Substitutions in a minibinder against Psb28

The target is the photosystem II reaction center Psb28 protein from Gloeothece citriformis.

Target sequence: MAQIQFARGLVEDAIPTIRLTRSRTGDSGTATFYFESPNIFADEQTQEVTGMYLIDSEGEIVSREVKGKFINGKPHAIEAILIMNSPDEWERFMRFMERYAQEHGLEFTKA

Starting binder sequence: EFEFRKGPPITLEQIRELLRNDPKFRRHYDKFRRLARQGVSKSYLRFMVAMAAFDTDDEEEQEALANLLNVLLFFKSLDIQ

Here is the predicted structure of the unmutated complex.
């Protein structure tokens, strides 16, 4: 089980594209998530975005760097950035990413 | 440099073609199959393959390692014949 939430308790069903960038030294990196038309923005939805929560059997990883993208004053996409500052954080993120990718059919490719 | 995105899954036929015709894929495939047989967990194998993909500037190596990671994600083992 692996899922993404933008408000606690609300599973996000939109499938993102996740771009991975690693620093030249290998000590740090970023995962940039892009969600088009996420269900947190559905008209009937009342919960507000409080962060990005990556949730699996090991627990959760949290990012507070979450931005809405707007067209004509209306939100249509989310871009969220997770920063990893150690090999341990990379390894933990990759375990989540593997579970999520297996469940949703995401393949690893050159960007 | 790399991304996860929804796409058609790698097929058994594609894996067999890579093993026959891509020496870089075959070398990595055989190396990681040996590690799997020695007891290295699939999760750690996937992490090692991903990190190796980031560590090379060779585009053919990058593609071979990305293909190998997809095999490790979607197939039970590297004992494909």
């Amino acid at each position: 089980m692996a899922q993404i939430q933008f408000a606690r308790g609300l599973v996000e069903d939109a499938i993102p594209t996740i771009r991975l960038t690693r620093s030249r030294t290998g000590d740090s990196g970023t995962a940039t998530f892009y969600f088009e038309s996420p269900n947190i923005f559905a008209d009937e939805q009342t919960q507000e975005v409080t962060g990005m929560y990556l949730i699996d059997s090991e627990g959760e990883i949290v990012s507070r760097e979450v931005k809405g993208k707007f067209i004509n004053g209306k939100p249509h996409a989310i871009e969220a950035i997770l920063i990893m500052n150690s090999p341990d954080e990379w390894e933990r993120f990759m375990r989540f990413m593997e579970r999520y990718a297996q469940e949703h059919g995401l393949e690893f490719t050159k960007a | 440099e790399f991304e996860f995105r929804k796409g058609p899954p790698i097929t058994l036929e594609q894996i067999r073609e890579l093993l026959r015709n891509d020496p870089k894929f075959r070398r990595h495939y055989d190396k990681f199959r040996r590690l799997a047989r020695q007891g290295v967990s699939k999760s750690y194998l996937r992490f090692m393959v991903a990190m190796a993909a980031f560590d090379t500037d060779d585009e053919e190596e990058q593609e071979a390692l990305a293909n190998l990671l997809n095999v490790l994600l979607f197939f039970k083992s590297l004992d494909i014949q």

Nothing here is measured: every structure and outcome is a computed prediction.

The starting design is our baseline. Binder residue E1 makes a backbone hydrogen bond with the target's A111. Is binding preserved in the E1G variant?

Prediction: No, it is probably reduced, so E1 stays. Glycine keeps the hydrogen bond, while the binder's R46 and F47 lose packing against target E98 and E91. The contacts offer no clear link between those losses and the substitution.

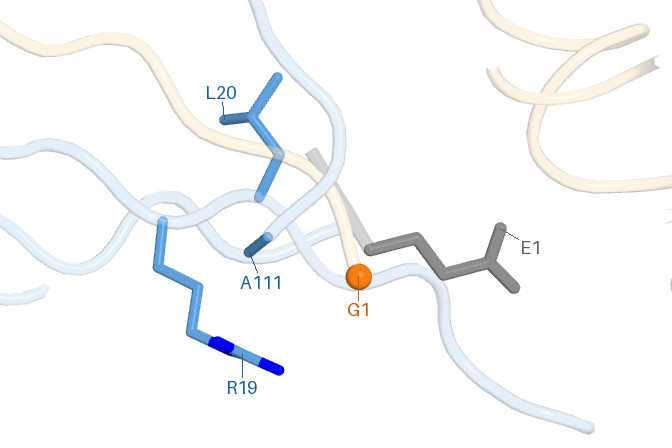
E1G near target R19, L20 and A111, with the old side chain gray, the new residue orange and the target's residues blue. In every panel, a dashed line is a polar contact in that particular model; the text counts only contacts that most of the models share.

Y44, in the binder's third helix, rests against the target's E91. Would the Y44R variant outcompete the baseline?

Prediction: Yes, plausibly it would. Arginine forms a salt bridge with E91, and a positive charge likely suits this acidic neighbor better than an aromatic ring does. Y44R joins the baseline.

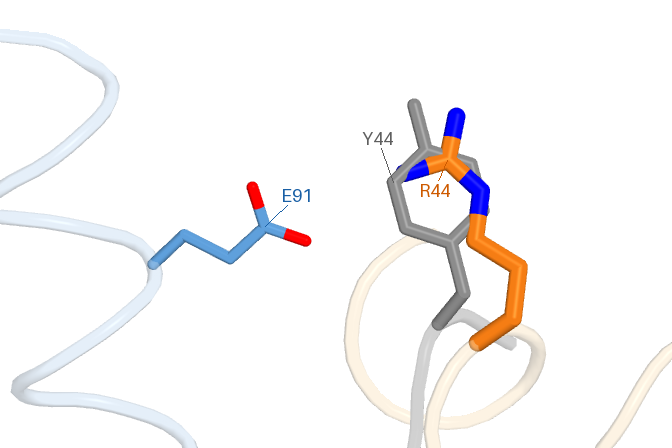
Y44R beside target E91.

On the binder's strand, R5 touches target T17 and pairs its backbone with that of E107. How does predicted affinity change with R5K?

Prediction: It holds steady, and R5 stays. Lysine keeps the charge and both contacts, which is unsurprising when the hydrogen bonding runs through the backbone.

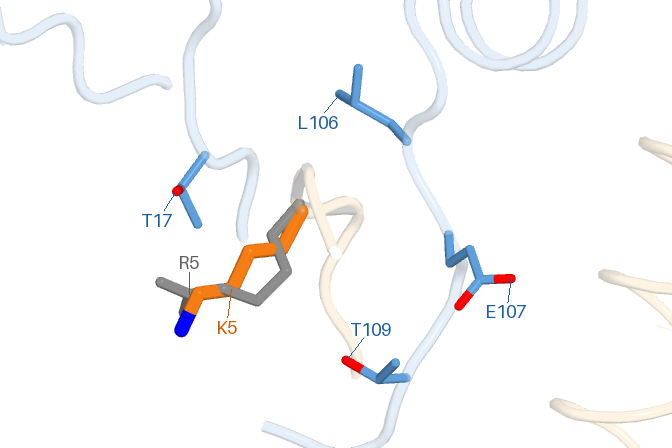
R5K among target T17, L106, E107 and T109.

L35, in the binder's second helix, has no lasting contact with the target. Would you expect L35A to loosen the binder's hold?

Prediction: No, the modelled hold is about the same. Alanine makes no lasting contact either, so the position probably lies too far from the interface to matter much. We keep L35.

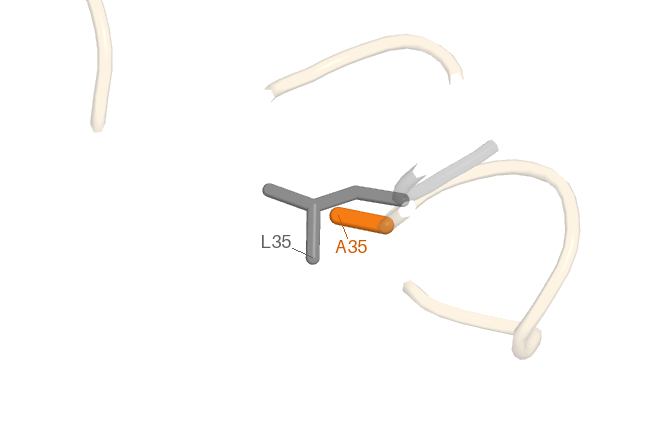
L35A, with no target residue near enough to draw.

The binder's loop residue P8 only grazes target E107. Does the P8G variant retain less affinity than the baseline?

Prediction: No, it is expected to retain about as much. Glycine brushes target G105 and E107, and the rigidity of proline seems dispensable here. The baseline is unchanged.

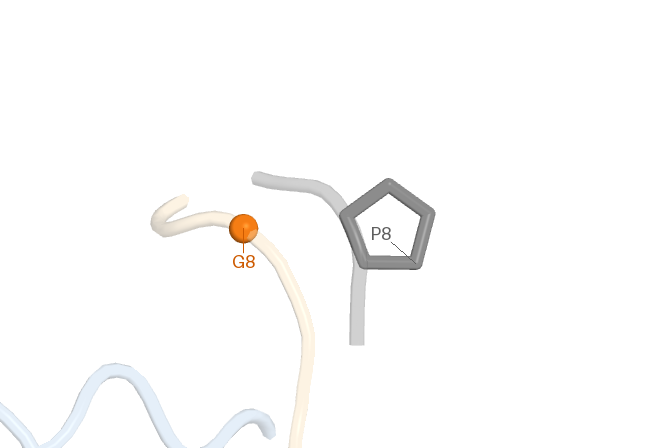
P8G, with no target residue within drawing range.

A66, in the binder's fourth helix, sits against target F108. Is binding preserved in the A66M variant?

Prediction: Yes, it is essentially preserved. Methionine reaches beyond F108 to target T109 and K110, but the cost of ordering a flexible side chain may cancel the extra packing. A66 remains.

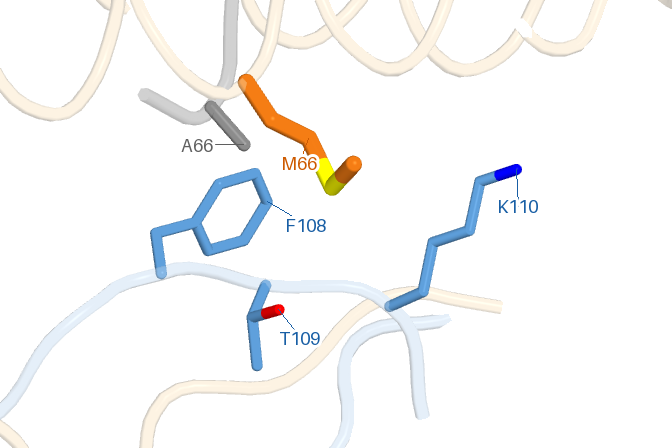
A66M alongside target F108, T109 and K110.

Further along that helix, L73 lies against target E98, and its backbone hydrogen-bonds to Q102. Would the L73F variant outcompete the baseline?

Prediction: Plausibly not; they look evenly matched, and L73 stays. Phenylalanine keeps those contacts and adds target M94 and M97. Meanwhile the binder's F4 loses M94, among other contacts, so the new ring may mostly redistribute the packing.

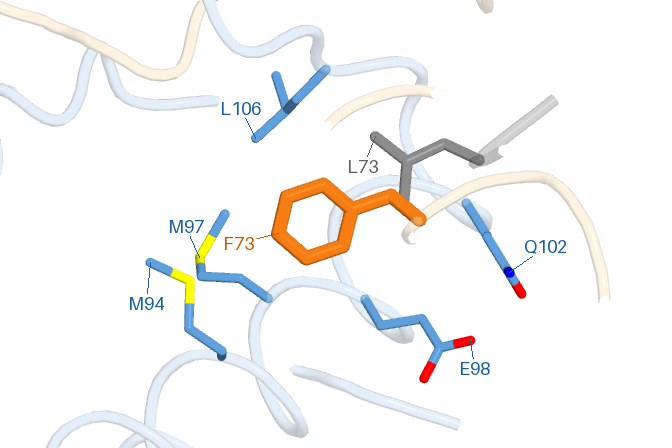
L73F among target M94, M97, E98, Q102 and L106.

Near the start of the binder's fourth helix, E59 forms a salt bridge with target K110. What does E59P do to predicted affinity?

Prediction: It rises, and E59P is carried forward with Y44R. Proline gives up the salt bridge and scarcely reaches K110, while the binder's G7 gains a backbone hydrogen bond with target G105. Proline often fits the first turn of a helix, so it may help by steadying the binder's shape.

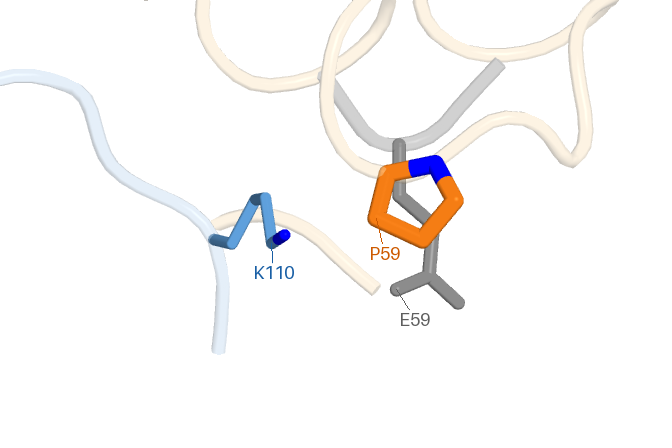
E59P beside target K110.

Binder R5 now touches target T109 and still pairs with the backbone of E107. Would you expect R5I to loosen the hold?

Prediction: No, the computed hold is much the same, and R5 stays. Isoleucine, which is well suited to strands, keeps the pairing and leans on target T17. Together with the lysine variant, this suggests that the backbone matters more here than the charge.

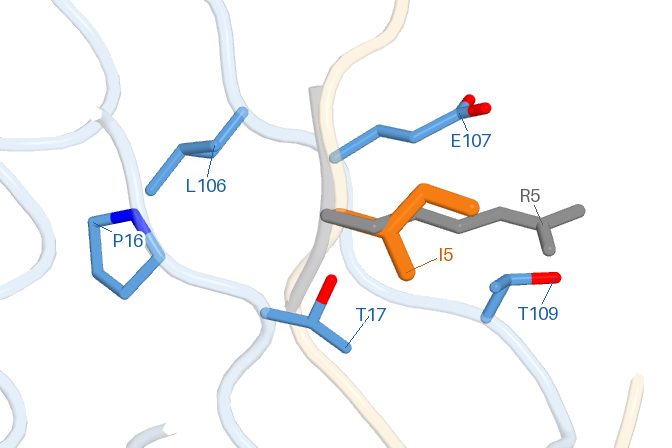
R5I among target P16, T17, L106, E107 and T109.

Next door, binder F4 pairs its backbone with target I18, and its ring lies among I18, L20, F93, M94, M97 and F108. Does the F4E variant retain less affinity than the baseline?

Prediction: Yes, it is expected to retain far less. The binder can no longer be placed reliably on the target, so no new contacts can be trusted. Glutamate would put a charge into an oily pocket and leave it underfilled, probably removing the main anchor. F4 stays.

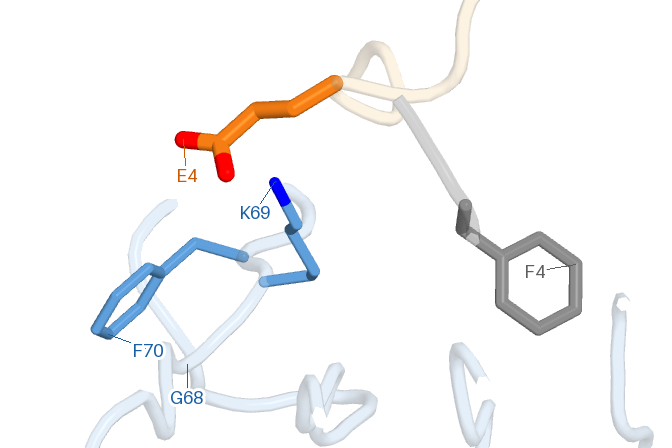
F4E, with the old binder laid onto the new pose and target G68, K69 and F70 drawn.

The binder's R44 both rests on target E91 and forms a salt bridge with it. Is binding preserved in the R44E variant?

Prediction: No, predicted binding is reduced, so we keep arginine. Glutamate finds no stable partner, presumably because E91 repels it. With arginine ahead of both tyrosine and glutamate, this position appears to reward positive charge.

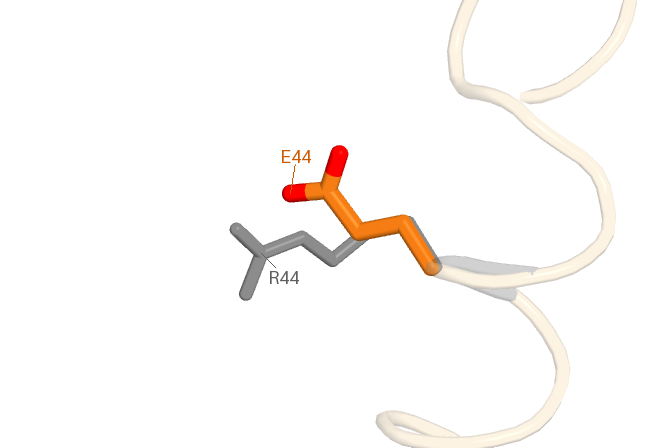
R44E, with the old binder laid onto the new pose and no target residue near enough to draw.

M51, in the binder's third helix, nestles against target R22 and W90. Would the M51E variant outcompete the baseline?

Prediction: Plausibly not; the two come out about level. Glutamate exchanges that packing for a salt bridge with R22, apparently a fair trade in this baseline. M51 remains.

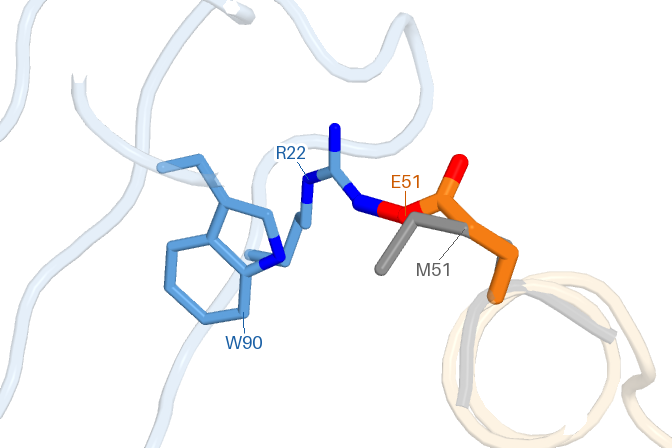
M51E near target R22 and W90, with the old binder laid onto the new pose.

Binder L73 still touches target E98 and hydrogen-bonds through its backbone to Q102. How does predicted affinity respond to L73M?

Prediction: It falls, and leucine stays. Methionine keeps both contacts and adds target M97, so its contacts do not explain the drop. Since phenylalanine is tolerated, flexibility is a likelier cause than size.

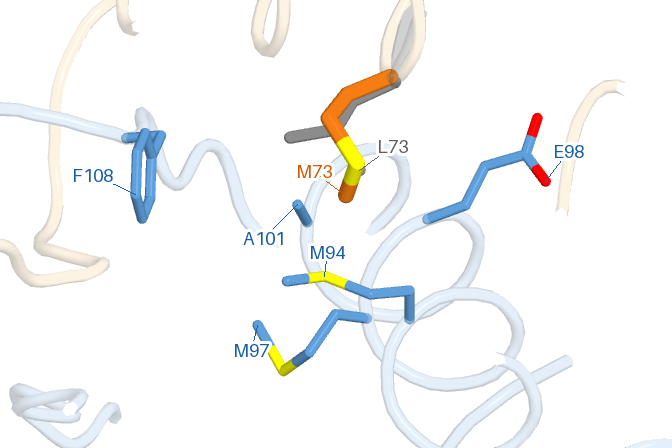
L73M among target M94, M97, E98, A101 and F108.

The neighboring binder residue, F74, lies against A101 and Q102 on a target helix. Would you expect F74Y to loosen the hold?

Prediction: No, it slightly tightens the modelled hold, and F74Y enters the baseline. Tyrosine keeps the packing and adds hydrogen bonds to the backbone of target A101 and L106. Its hydroxyl likely satisfies polar groups that a bare ring cannot.

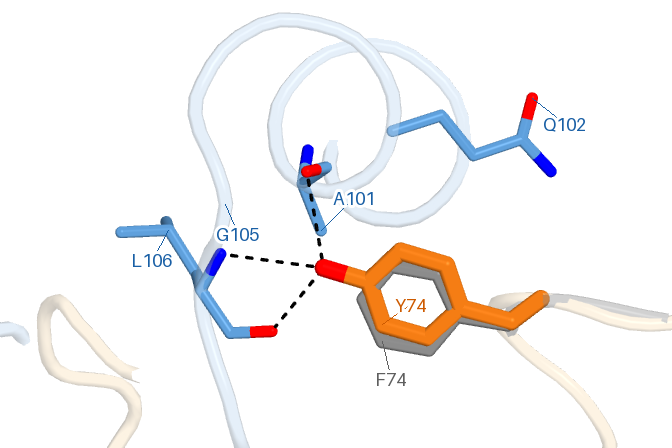
F74Y among target A101, Q102, G105 and L106.

In a baseline now carrying Y44R, E59P and F74Y, binder E1 still shares a backbone hydrogen bond with target A111. Does the E1G variant retain less affinity here?

Prediction: No, computed affinity is about the same, and E1 stays. Glycine again keeps the bond, which needs no side chain. The earlier, uncertain penalty may have depended on the rest of the design.

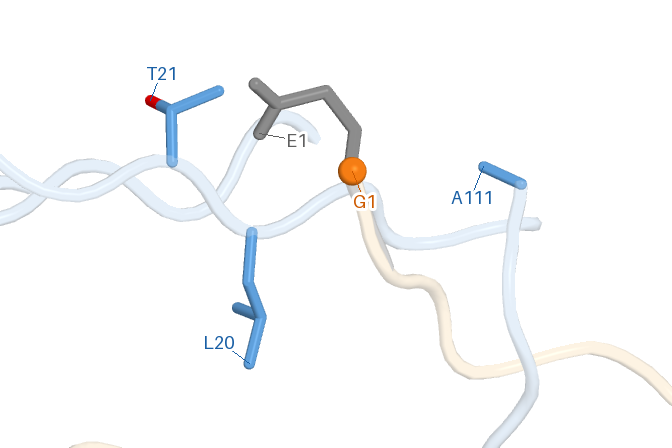
E1G near target L20, T21 and A111.

Binder M51 continues to rest on target R22 and W90. Is binding preserved when M51E is made in this baseline?

Prediction: No, this time predicted binding is reduced, and methionine stays. Glutamate forms a salt bridge with R22 and a hydrogen bond to W90, but loses the packing. Those bonds may at best repay the cost of stripping water from a charge, though the contacts do not explain why the two baselines respond differently.

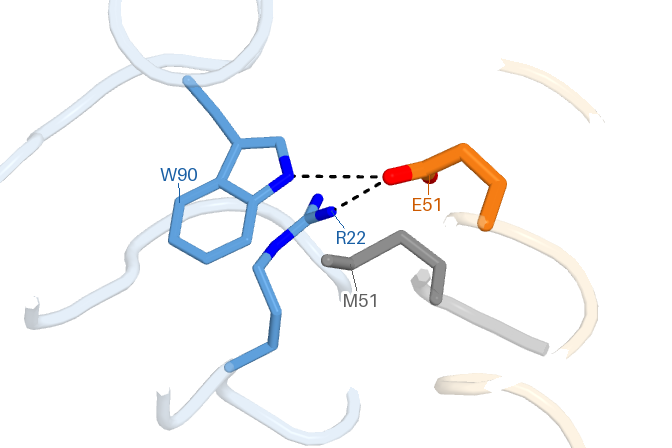
M51E beside target R22 and W90.

E63, in the binder's fourth helix, makes only glancing contact with target K110. Would the E63W variant outcompete the baseline?

Prediction: Plausibly not; neither has a clear edge. Tryptophan settles against K110, but covering a flexible, probably exposed lysine may be worth little. We keep E63.

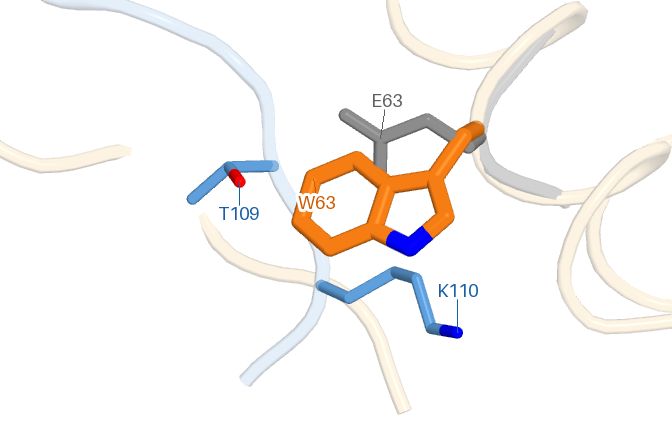
E63W beside target T109 and K110.

In the loop after the binder's strand, G7 shares a backbone hydrogen bond with target G105. What change in predicted affinity follows from G7N?

Prediction: It holds steady, and G7 stays. Asparagine keeps that bond, and also touches and hydrogen-bonds to target E107. The binder's R5 loses its own salt bridge with E107, so one interaction may simply replace another.

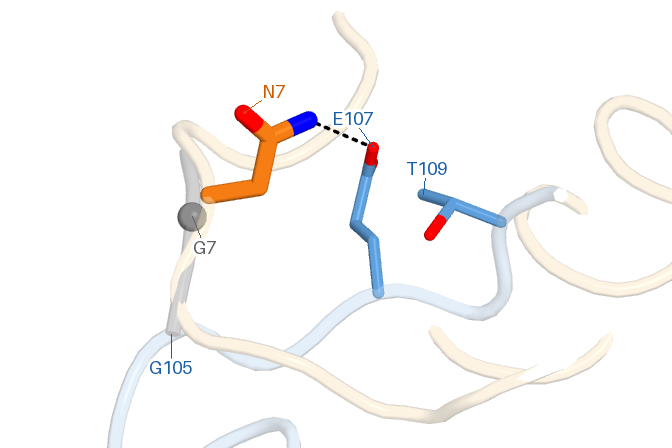
G7N among target G105, E107 and T109.

The best design overall carries Y44R, E59P and F74Y. Its interface is modelled with confidence, and it is predicted to bind far better than the starting design.

Final binder sequence: EFEFRKGPPITLEQIRELLRNDPKFRRHYDKFRRLARQGVSKSRLRFMVAMAAFDTDDPEEQEALANLLNVLLYFKSLDIQ

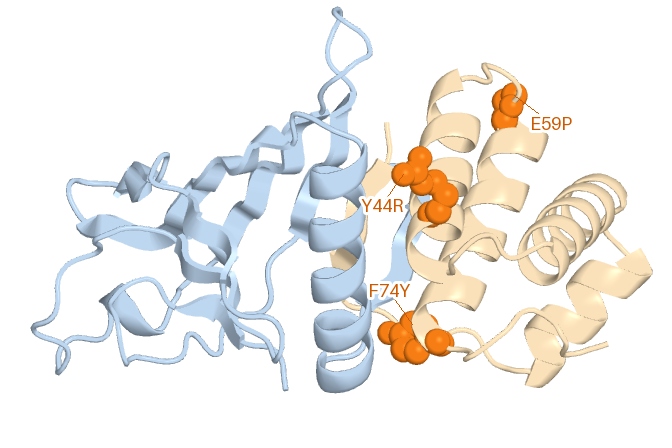
The final complex, with the target pale blue, the binder pale orange and the side chains from Y44R, E59P and F74Y as orange spheres.

What, then, does this target want from a binder? The predictions favor a strand, binder residues 2 to 5, that pairs its backbone with target I18 and L20 on one side and E107 and T109 on the other. From that strand, F4 sets a large hydrophobic ring into the target's pocket, while position 5 accepts arginine, lysine or isoleucine.

On the binder's third helix, they favor a positive charge at 44 facing target E91, and methionine at 51 against target R22 and W90. Binder K42 and R46 pair with target E98, and binder F47 and F54 add aromatic packing, though none of these is varied here. On the fourth helix, the preferences are proline at 59, leucine or phenylalanine at 73 and, by a small margin, tyrosine at 74, where it can hydrogen-bond to the target's backbone.

The predictions argue most strongly against glutamate at binder position 4. They also disfavor glutamate at 44, methionine at 73 and, in the final design, glutamate at 51. Larger side chains at 7, 63 and 66 add contacts with no predicted gain, so touching more of the target is not enough by itself.